# Reviewing an antibody Fv against a glutaredoxin family protein

The target is a glutaredoxin family protein from Ornithinibacillus, shown here as a sequence that may be only one domain of the full protein. Glutaredoxins are small proteins known for thiol-disulfide exchange chemistry.

Target: MGQIEEDSFMDLQITVYISDNCKYCQRVLDMLNESNVRYEVKNVTQEKNFMKELQGQGIFGTPATYIHRNDHFILGLQTEKLKKVLNIK

The binder is an antibody Fv, a VH and a VL domain. Residues are numbered sequentially along each chain, not by an antibody scheme.

Starting VH and VL: VH: EVKLVESGGGLVQPGGSLRLACATSGFTLSDYTMSWVRQPPGKALEWLGFILSKDFLYTTEYSASVKGRFTISRDNSQSSLYLQMNTLRAEDSATYYCARQPQVGDPYFEYWGQGTLVTVSA VL: DIVMTQSPSSLAVSAGEKVTMNCKSSQSLYNSKLGVNFLAWYQQKPGQSPKLLIYWASTRHSGVPDRFTGSGSGTDFALTISSVQAEDLAVYYCKQGNVPFTFGGGTKLEIK

A model of the two together, with the target as the first chain:
Amino acid sequence: MGQIEEDSFMDLQITVYISDNCKYCQRVLDMLNESNVRYEVKNVTQEKNFMKELQGQGIFGTPATYIHRNDHFILGLQTEKLKKVLNIK
Amino acid sequence: EVKLVESGGGLVQPGGSLRLACATSGFTLSDYTMSWVRQPPGKALEWLGFILSKDFLYTTEYSASVKGRFTISRDNSQSSLYLQMNTLRAEDSATYYCARQPQVGDPYFEYWGQGTLVTVSA
Amino acid sequence: DIVMTQSPSSLAVSAGEKVTMNCKSSQSLYNSKLGVNFLAWYQQKPGQSPKLLIYWASTRHSGVPDRFTGSGSGTDFALTISSVQAEDLAVYYCKQGNVPFTFGGGTKLEIK
Repeated sequence: MGQIEEDSFMDLQITVYISDNCKYCQRVLDMLNESNVRYEVKNVTQEKNFMKELQGQGIFGTPATYIHRNDHFILGLQTEKLKKVLNIK
Repeated sequence: EVKLVESGGGLVQPGGSLRLACATSGFTLSDYTMSWVRQPPGKALEWLGFILSKDFLYTTEYSASVKGRFTISRDNSQSSLYLQMNTLRAEDSATYYCARQPQVGDPYFEYWGQGTLVTVSA
Repeated sequence: DIVMTQSPSSLAVSAGEKVTMNCKSSQSLYNSKLGVNFLAWYQQKPGQSPKLLIYWASTRHSGVPDRFTGSGSGTDFALTISSVQAEDLAVYYCKQGNVPFTFGGGTKLEIK
């Protein structure tokens, strides 16, 4: 039980796509920071190639939280879904 | 209350030009992706293109049927969306709607205007 | 472009009857990275603009009555009206959410 949780924390790579003036982006980042979850940030307003990454997935909004191990996106501020997938309180 | 009102439709000759406007209220236009959709009389809906929100640098995409002839733009200070239609053809005759997608950019149209009729006829 | 095929093109039923109409896409609309199907249903009553009914294949938009149910996944989708009412007289359109967006040809529902 604890071994599975440790592997999940250590194996998760998280990328949070954000934009300038994003309503919910800071809320998502704050949740991750408070829970000591490692992540990288890609700002789609400042970098055209990051915008193209989201558009290639059919995503036209931020925040978008990408969980690399699961190859899965969570869109917007879905607090319960984020907590469950990231195994945080 | 979210409101979308199209205007600028009318009768135009083939090869002519027409500019449609969509007056918006009840939301901040720059925060949303906006689409134009048309419907020929008695026929199905056809998506024409969209203009993305400020966060996606107002990037535009168009359907193949209108690309190169139609241009979507916005004036956020006047809360207005525009469709410039050039080189009009008979098959462009339709009711034209503007539509708003959700703020997160999900690919469906939450709100629609009432439409404006364009007739292209010799 | 993804081709959307609706069937039947029209149907007529008595009030209170159950109706199912179908929408098929030429490619899967399931987005595995988001865990949803990019399919929406719109209702267009005579003389009116379209109105959103269902998104993500099965999620009812706010204010849509419970008698409207969206179902299906992948390439095959359906809209069911469990007990048709007179105000349901409309053309129903499906639309897929991959760019470029495309609509089906519509299903016209008439009440006998």

The site combines a greasy patch with a polar rim. Target F60, in a loop, sits at its center, with I59 and G61 beside it, M51 and L54 on nearby helices, and F73 and L75 on strands. Target S19, N21, Q57 and D71 supply polar groups around them.

The VH covers F60 with F50, L52 and F56, and L57 rests on M51. VH D55 hydrogen-bonds to S19, and V104 pairs with G61 backbone to backbone. From the VL, K33 forms a salt bridge with target D71, L34 packs against I59, F73 and L75, N31 hydrogen-bonds to the backbone of Q57, and V99 adds a contact to F60.

Structures and binding effects alike are computed, not measured; they are plausible, but they remain predictions.

Each round makes one mutation in the reference, the best design so far. The reference changes only when a mutation improves on it.

## VH G105P

G105 is in CDR-H3, where the glycine makes only slight contact with target F60. The mutation to proline is predicted to leave binding about the same, so the starting design stays the reference. P105 does gain contacts, with target I59, F60, G61 and L75, and VH L57 now reaches T45. The added nonpolar surface suits these neighbors, but it brings no predicted benefit.

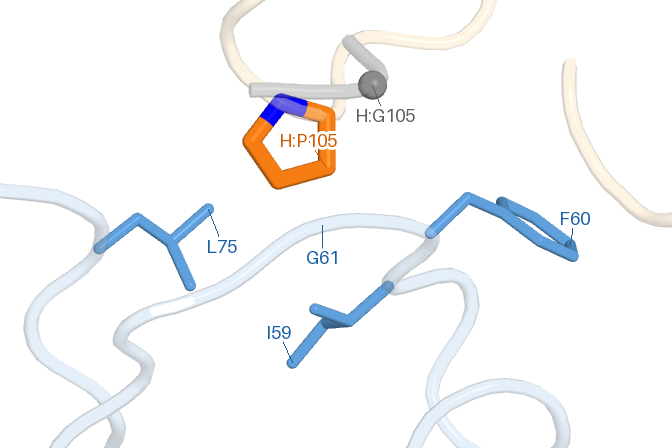
Close-up of VH G105P near target I59, F60, G61 and L75, with the old side chain in gray, the new one in orange and target residues in blue. These views use one predicted model apiece and draw its polar contacts as dashes; only those that persist from model to model count as bonds in the text.

## VL F38A

F38 lies in CDR-L1 and makes a marginal contact with target G58. Cutting it back to alanine neither stabilizes nor destabilizes the complex in silico, and the reference is unchanged. A38 has no steady contact with the target. With so little contact to lose, the flat result is unsurprising.

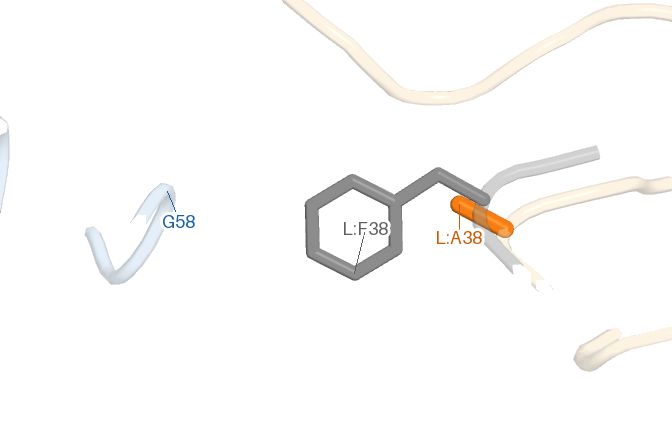
Close-up of VL F38A beside target G58.

## VH L57G

L57, in CDR-H2, packs against target M51. Glycine removes the whole side chain, yet the predicted binding holds level and the reference stays in place. G57 only grazes M51. The leucine contact probably contributes little here.

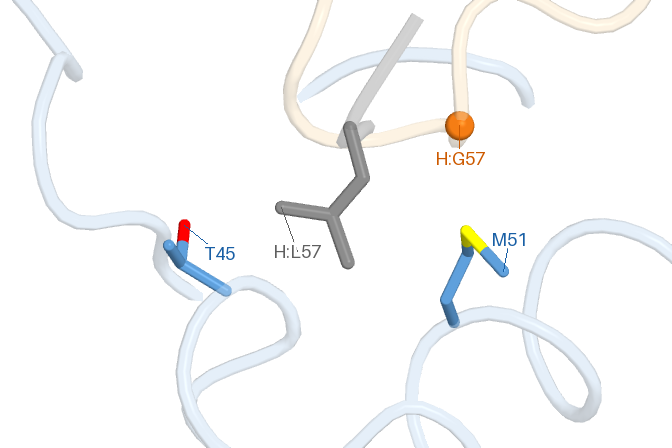
Close-up of VH L57G near target T45 and M51.

## VL S32A

S32 sits in CDR-L1 and lightly touches target H72. The mutation to alanine performs on a par with the reference in silico and is not carried forward. The backbone of A32 now hydrogen-bonds to H72. Losing the serine hydroxyl appears to cost nothing, and the extra backbone bond brings no visible gain.

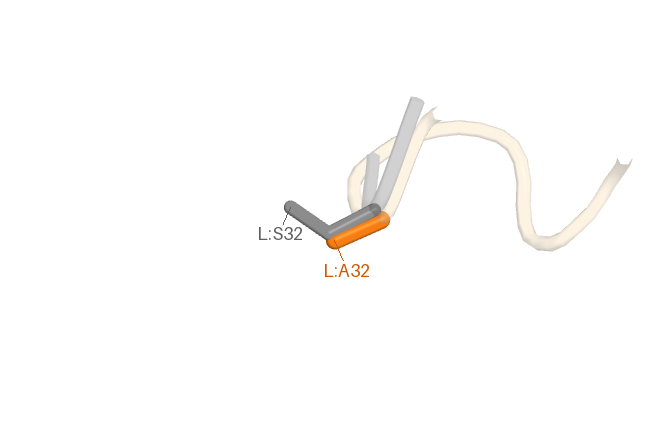
Close-up of VL S32A, with no target residue close enough to be drawn.

## VH F56W

F56 is the broadest hydrophobic contact of CDR-H2, packing on target M51, L54, Q55, F60 and G61. Tryptophan in its place gives no predicted change, so the phenylalanine remains. W56 keeps all five contacts and adds V44, while neighboring VH D55 gains hydrogen bonds to target N21. Phenylalanine probably fills this patch well enough that a larger aromatic ring adds little.

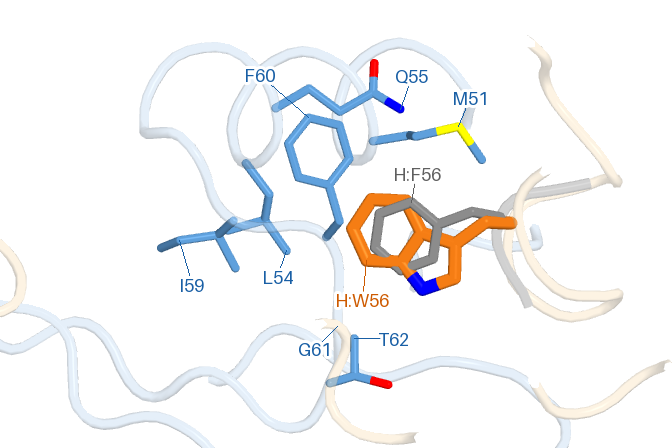
Close-up of VH F56W over target M51, L54, Q55, I59, F60, G61 and T62.

## VH D106E

D106, in CDR-H3, comes only marginally close to target L75. The mutation to glutamate keeps the negative charge and lengthens the side chain. It is predicted to stabilize the complex by a large margin, and the design with E106 becomes the reference. E106 still makes only a slight contact with L75, so the listed contacts do not explain the size of the gain.

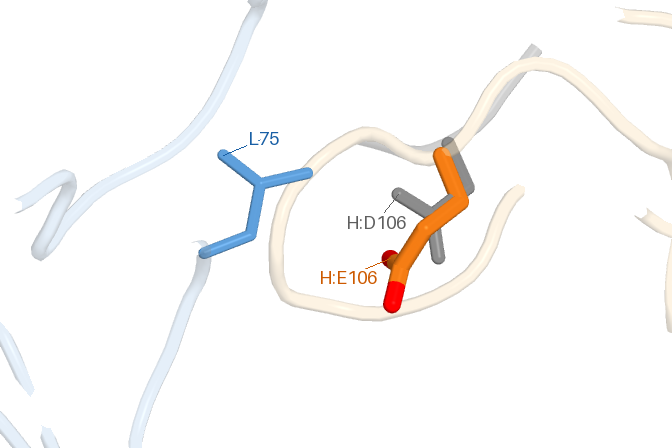
Close-up of VH D106E near target L75.

## VH L52F

L52 is a CDR-H2 residue packed against target F60. Exchanging it for phenylalanine makes no predicted difference, and the reference keeps its leucine. F52 still packs on F60, but VH F50 loses its own contact there. Elsewhere, VH K54 gains a hydrogen bond to the backbone of N21, D55 gains one to the backbone of T62, and L57 picks up T45. The new contacts may simply offset the lost one.

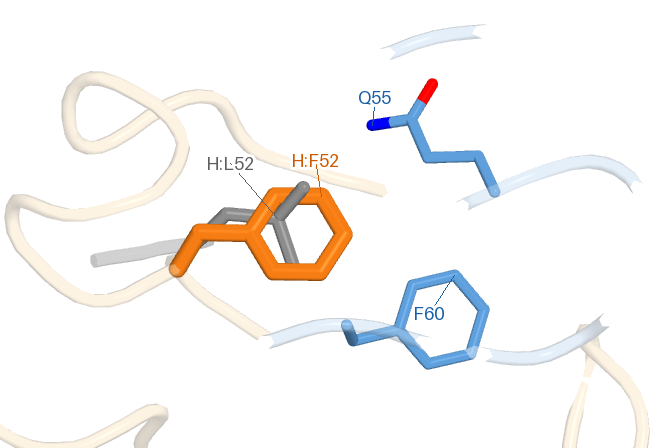
Close-up of VH L52F near target Q55 and F60.

## VH G105K

This round returns to G105, which lightly touches target F60 and G61 in the current reference. Lysine brings a long, positively charged side chain. The mutant underperforms badly in silico and is dropped. K105 only brushes L75; VH V104 now packs on L75 but loses its backbone hydrogen bond with G61. A likely reason is that a charged group is poorly suited to this largely nonpolar surface.

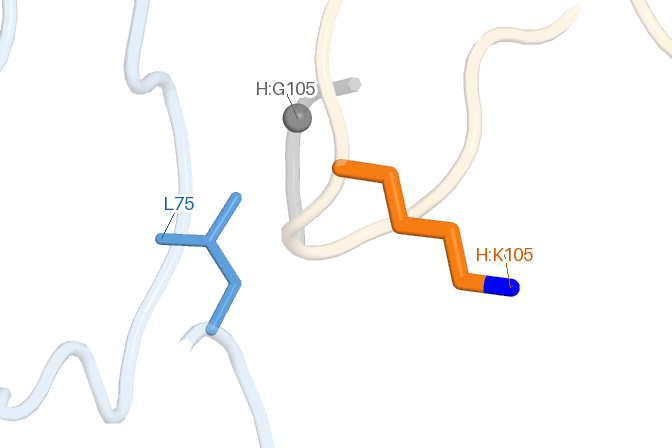
Close-up of VH G105K near target L75, with the old binder laid onto the new pose.

## VL G35D

G35, in CDR-L1, makes slight contact with target H72. Aspartate adds a negatively charged side chain, and the mutation is predicted to destabilize the complex. The glycine is retained. D35 does pack on H72, but the neighboring K33 loses its backbone hydrogen bond to the same residue. The new contact may not repay that loss.

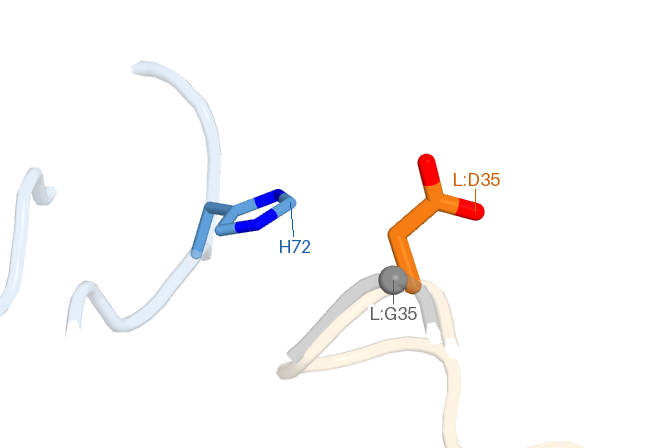
Close-up of VL G35D beside target H72.

## VL L34T

L34 is the main hydrophobic residue of CDR-L1, packed against target I59, F73 and L75. Threonine is smaller and more polar. The predicted binding falls far below that of the reference, which keeps L34. The model also fails to settle on a reliable placement for the mutant, so its contacts cannot be interpreted. Threonine's smaller nonpolar surface is a plausible cause of the loss.

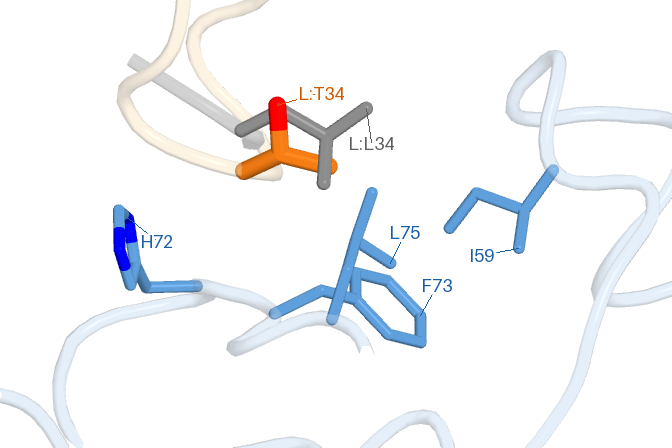
Close-up of VL L34T near target I59, H72, F73 and L75.

## VH T59F

T59 lies toward the end of CDR-H2 and has no steady contact with the target. Phenylalanine offers a large aromatic side chain instead. It underperforms in silico, and T59 stays. This happens even though F59 packs on target K48 and M51, and VH V104 gains packing on G61. The contacts do not account for the loss; they show only that more contact is not always better.

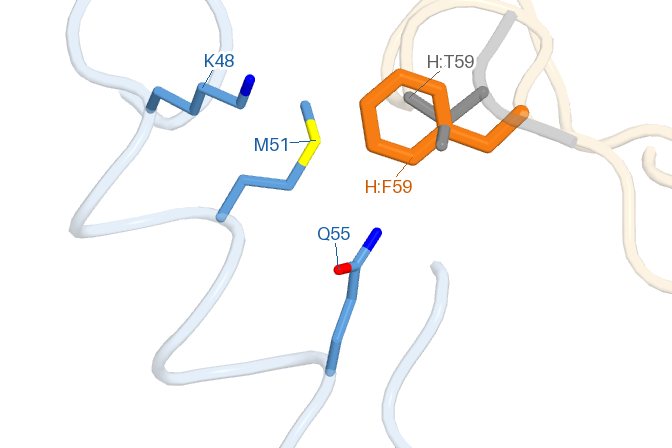
Close-up of VH T59F near target K48, M51 and Q55.

## VH F50Y

F50, in CDR-H2, packs on target F60. Tyrosine keeps the aromatic ring and adds a hydroxyl. The change is predicted to weaken binding, so the reference keeps F50. Y50 now only skims F60, and VL V99 loses its packing on the same residue. The polar hydroxyl is probably less at home in this hydrophobic contact.

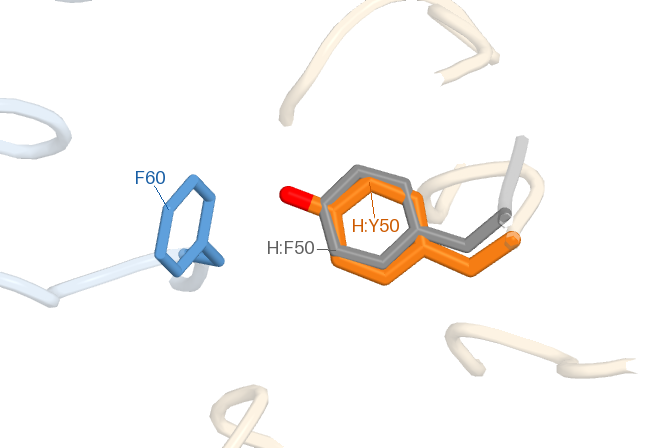
Close-up of VH F50Y beside target F60.

## VL F38A, on the current reference

The same F38A mutation is now made in the reference carrying VH E106. As before, F38 makes only a slight contact with target G58. This time the mutant is predicted to be much worse than the reference, and F38 is kept. A38 again has no steady contact. Nothing in the contacts explains why this result differs from the earlier one, so the importance of F38 appears to depend on the rest of the design, or else the prediction is uncertain here.

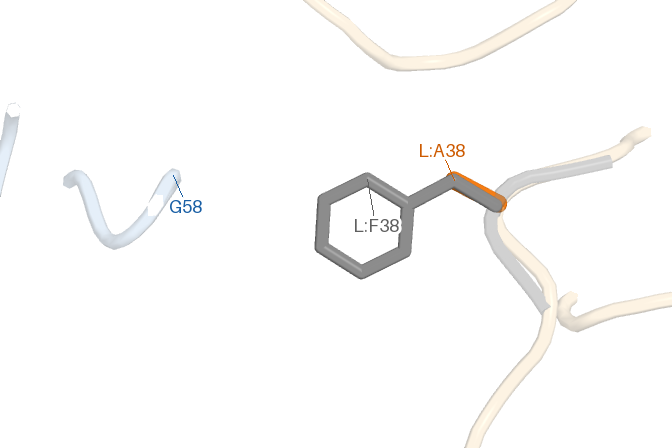
Close-up of VL F38A beside target G58, in the design carrying VH E106.

## VH V104F

V104, in CDR-H3, shares a backbone hydrogen bond with target G61 and packs on G76. Phenylalanine replaces a small hydrophobic side chain with a large aromatic one. The mutant outperforms the reference in silico and takes its place, so F104 joins E106. F104 packs on target Y24, P63, L75 and G76, and VH E106 now packs on L75. The bond to G61 is gone, as is the contact between VL L34 and L75. The larger hydrophobic surface probably outweighs these losses.

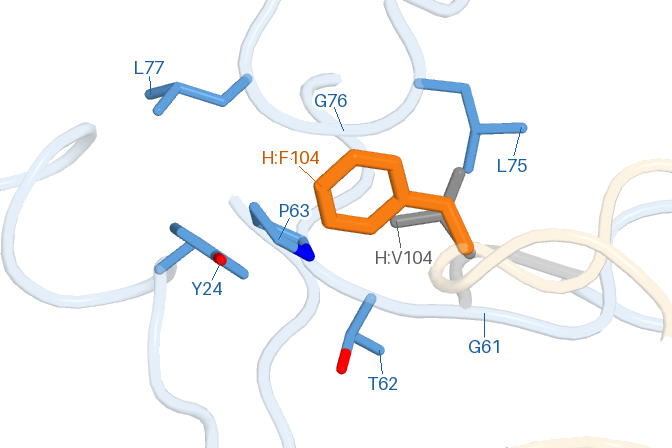
Close-up of VH V104F among target Y24, G61, T62, P63, L75, G76 and L77.

## VH D55Y

D55, in CDR-H2, hydrogen-bonds to target S19 and packs on it, while its backbone bonds to T45. Tyrosine swaps the negative charge for a larger aromatic side chain. The complex is predicted to be more stable than the reference, and Y55 is carried forward. Y55 packs on both S19 and C22, and its backbone now hydrogen-bonds to S19. Broader packing by the aromatic side chain is a reasonable explanation, since the listed hydrogen bonds do not increase.

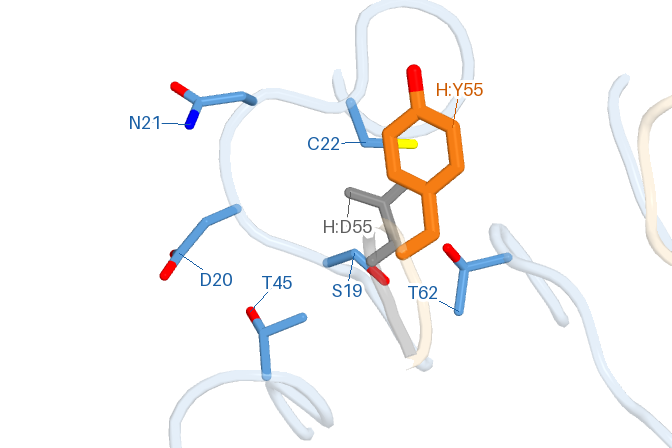
Close-up of VH D55Y near target S19, D20, N21, C22, T45 and T62.

## The resulting design

The best design combines VH D106E, V104F and D55Y, with the VL unchanged. It is predicted to bind far better than the starting design, and its modelled interface is confident.

Final VH and VL: VH: EVKLVESGGGLVQPGGSLRLACATSGFTLSDYTMSWVRQPPGKALEWLGFILSKYFLYTTEYSASVKGRFTISRDNSQSSLYLQMNTLRAEDSATYYCARQPQFGEPYFEYWGQGTLVTVSA VL: DIVMTQSPSSLAVSAGEKVTMNCKSSQSLYNSKLGVNFLAWYQQKPGQSPKLLIYWASTRHSGVPDRFTGSGSGTDFALTISSVQAEDLAVYYCKQGNVPFTFGGGTKLEIK

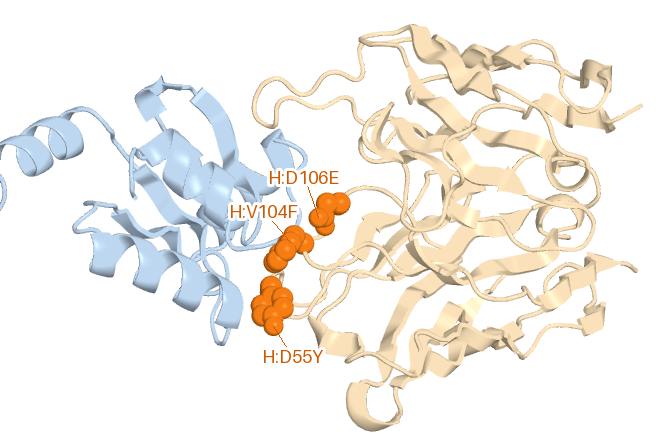
The whole final complex, with the target in pale blue, the binder in pale orange and the side chains that differ from the start as orange spheres.

## What this target wants from a binder

The predictions favor a hydrophobic core around target F60, with polar contacts at its edge. On the VH, position 50 favors phenylalanine over tyrosine. Position 56 accepts either phenylalanine or tryptophan, and position 52 either leucine or phenylalanine. Position 57 looks tolerant, since even glycine costs nothing in the starting design.

In CDR-H3, the predictions favor a large aromatic residue at 104, reaching Y24, P63, L75 and G76. They strongly favor glutamate over aspartate at 106, for reasons the contacts leave open. At 55, tyrosine is preferred to aspartate beside S19 and C22. The gains at 104 and 55 were each seen with the earlier mutations already present, so neither is shown to hold in the starting design.

On the VL, position 34 calls for a hydrophobic side chain such as leucine against I59 and F73. K33 is worth keeping for its salt bridge with D71, as is N31 for its bond to the backbone of Q57, though neither residue was varied. F38 is best kept too, despite its conflicting results.

What the predictions advise against is lysine at VH 105, where glycine and proline score alike in the starting design; aspartate at VL 35; and phenylalanine at VH 59. That last case carries a general caution: a new contact with the target does not by itself mean better predicted binding.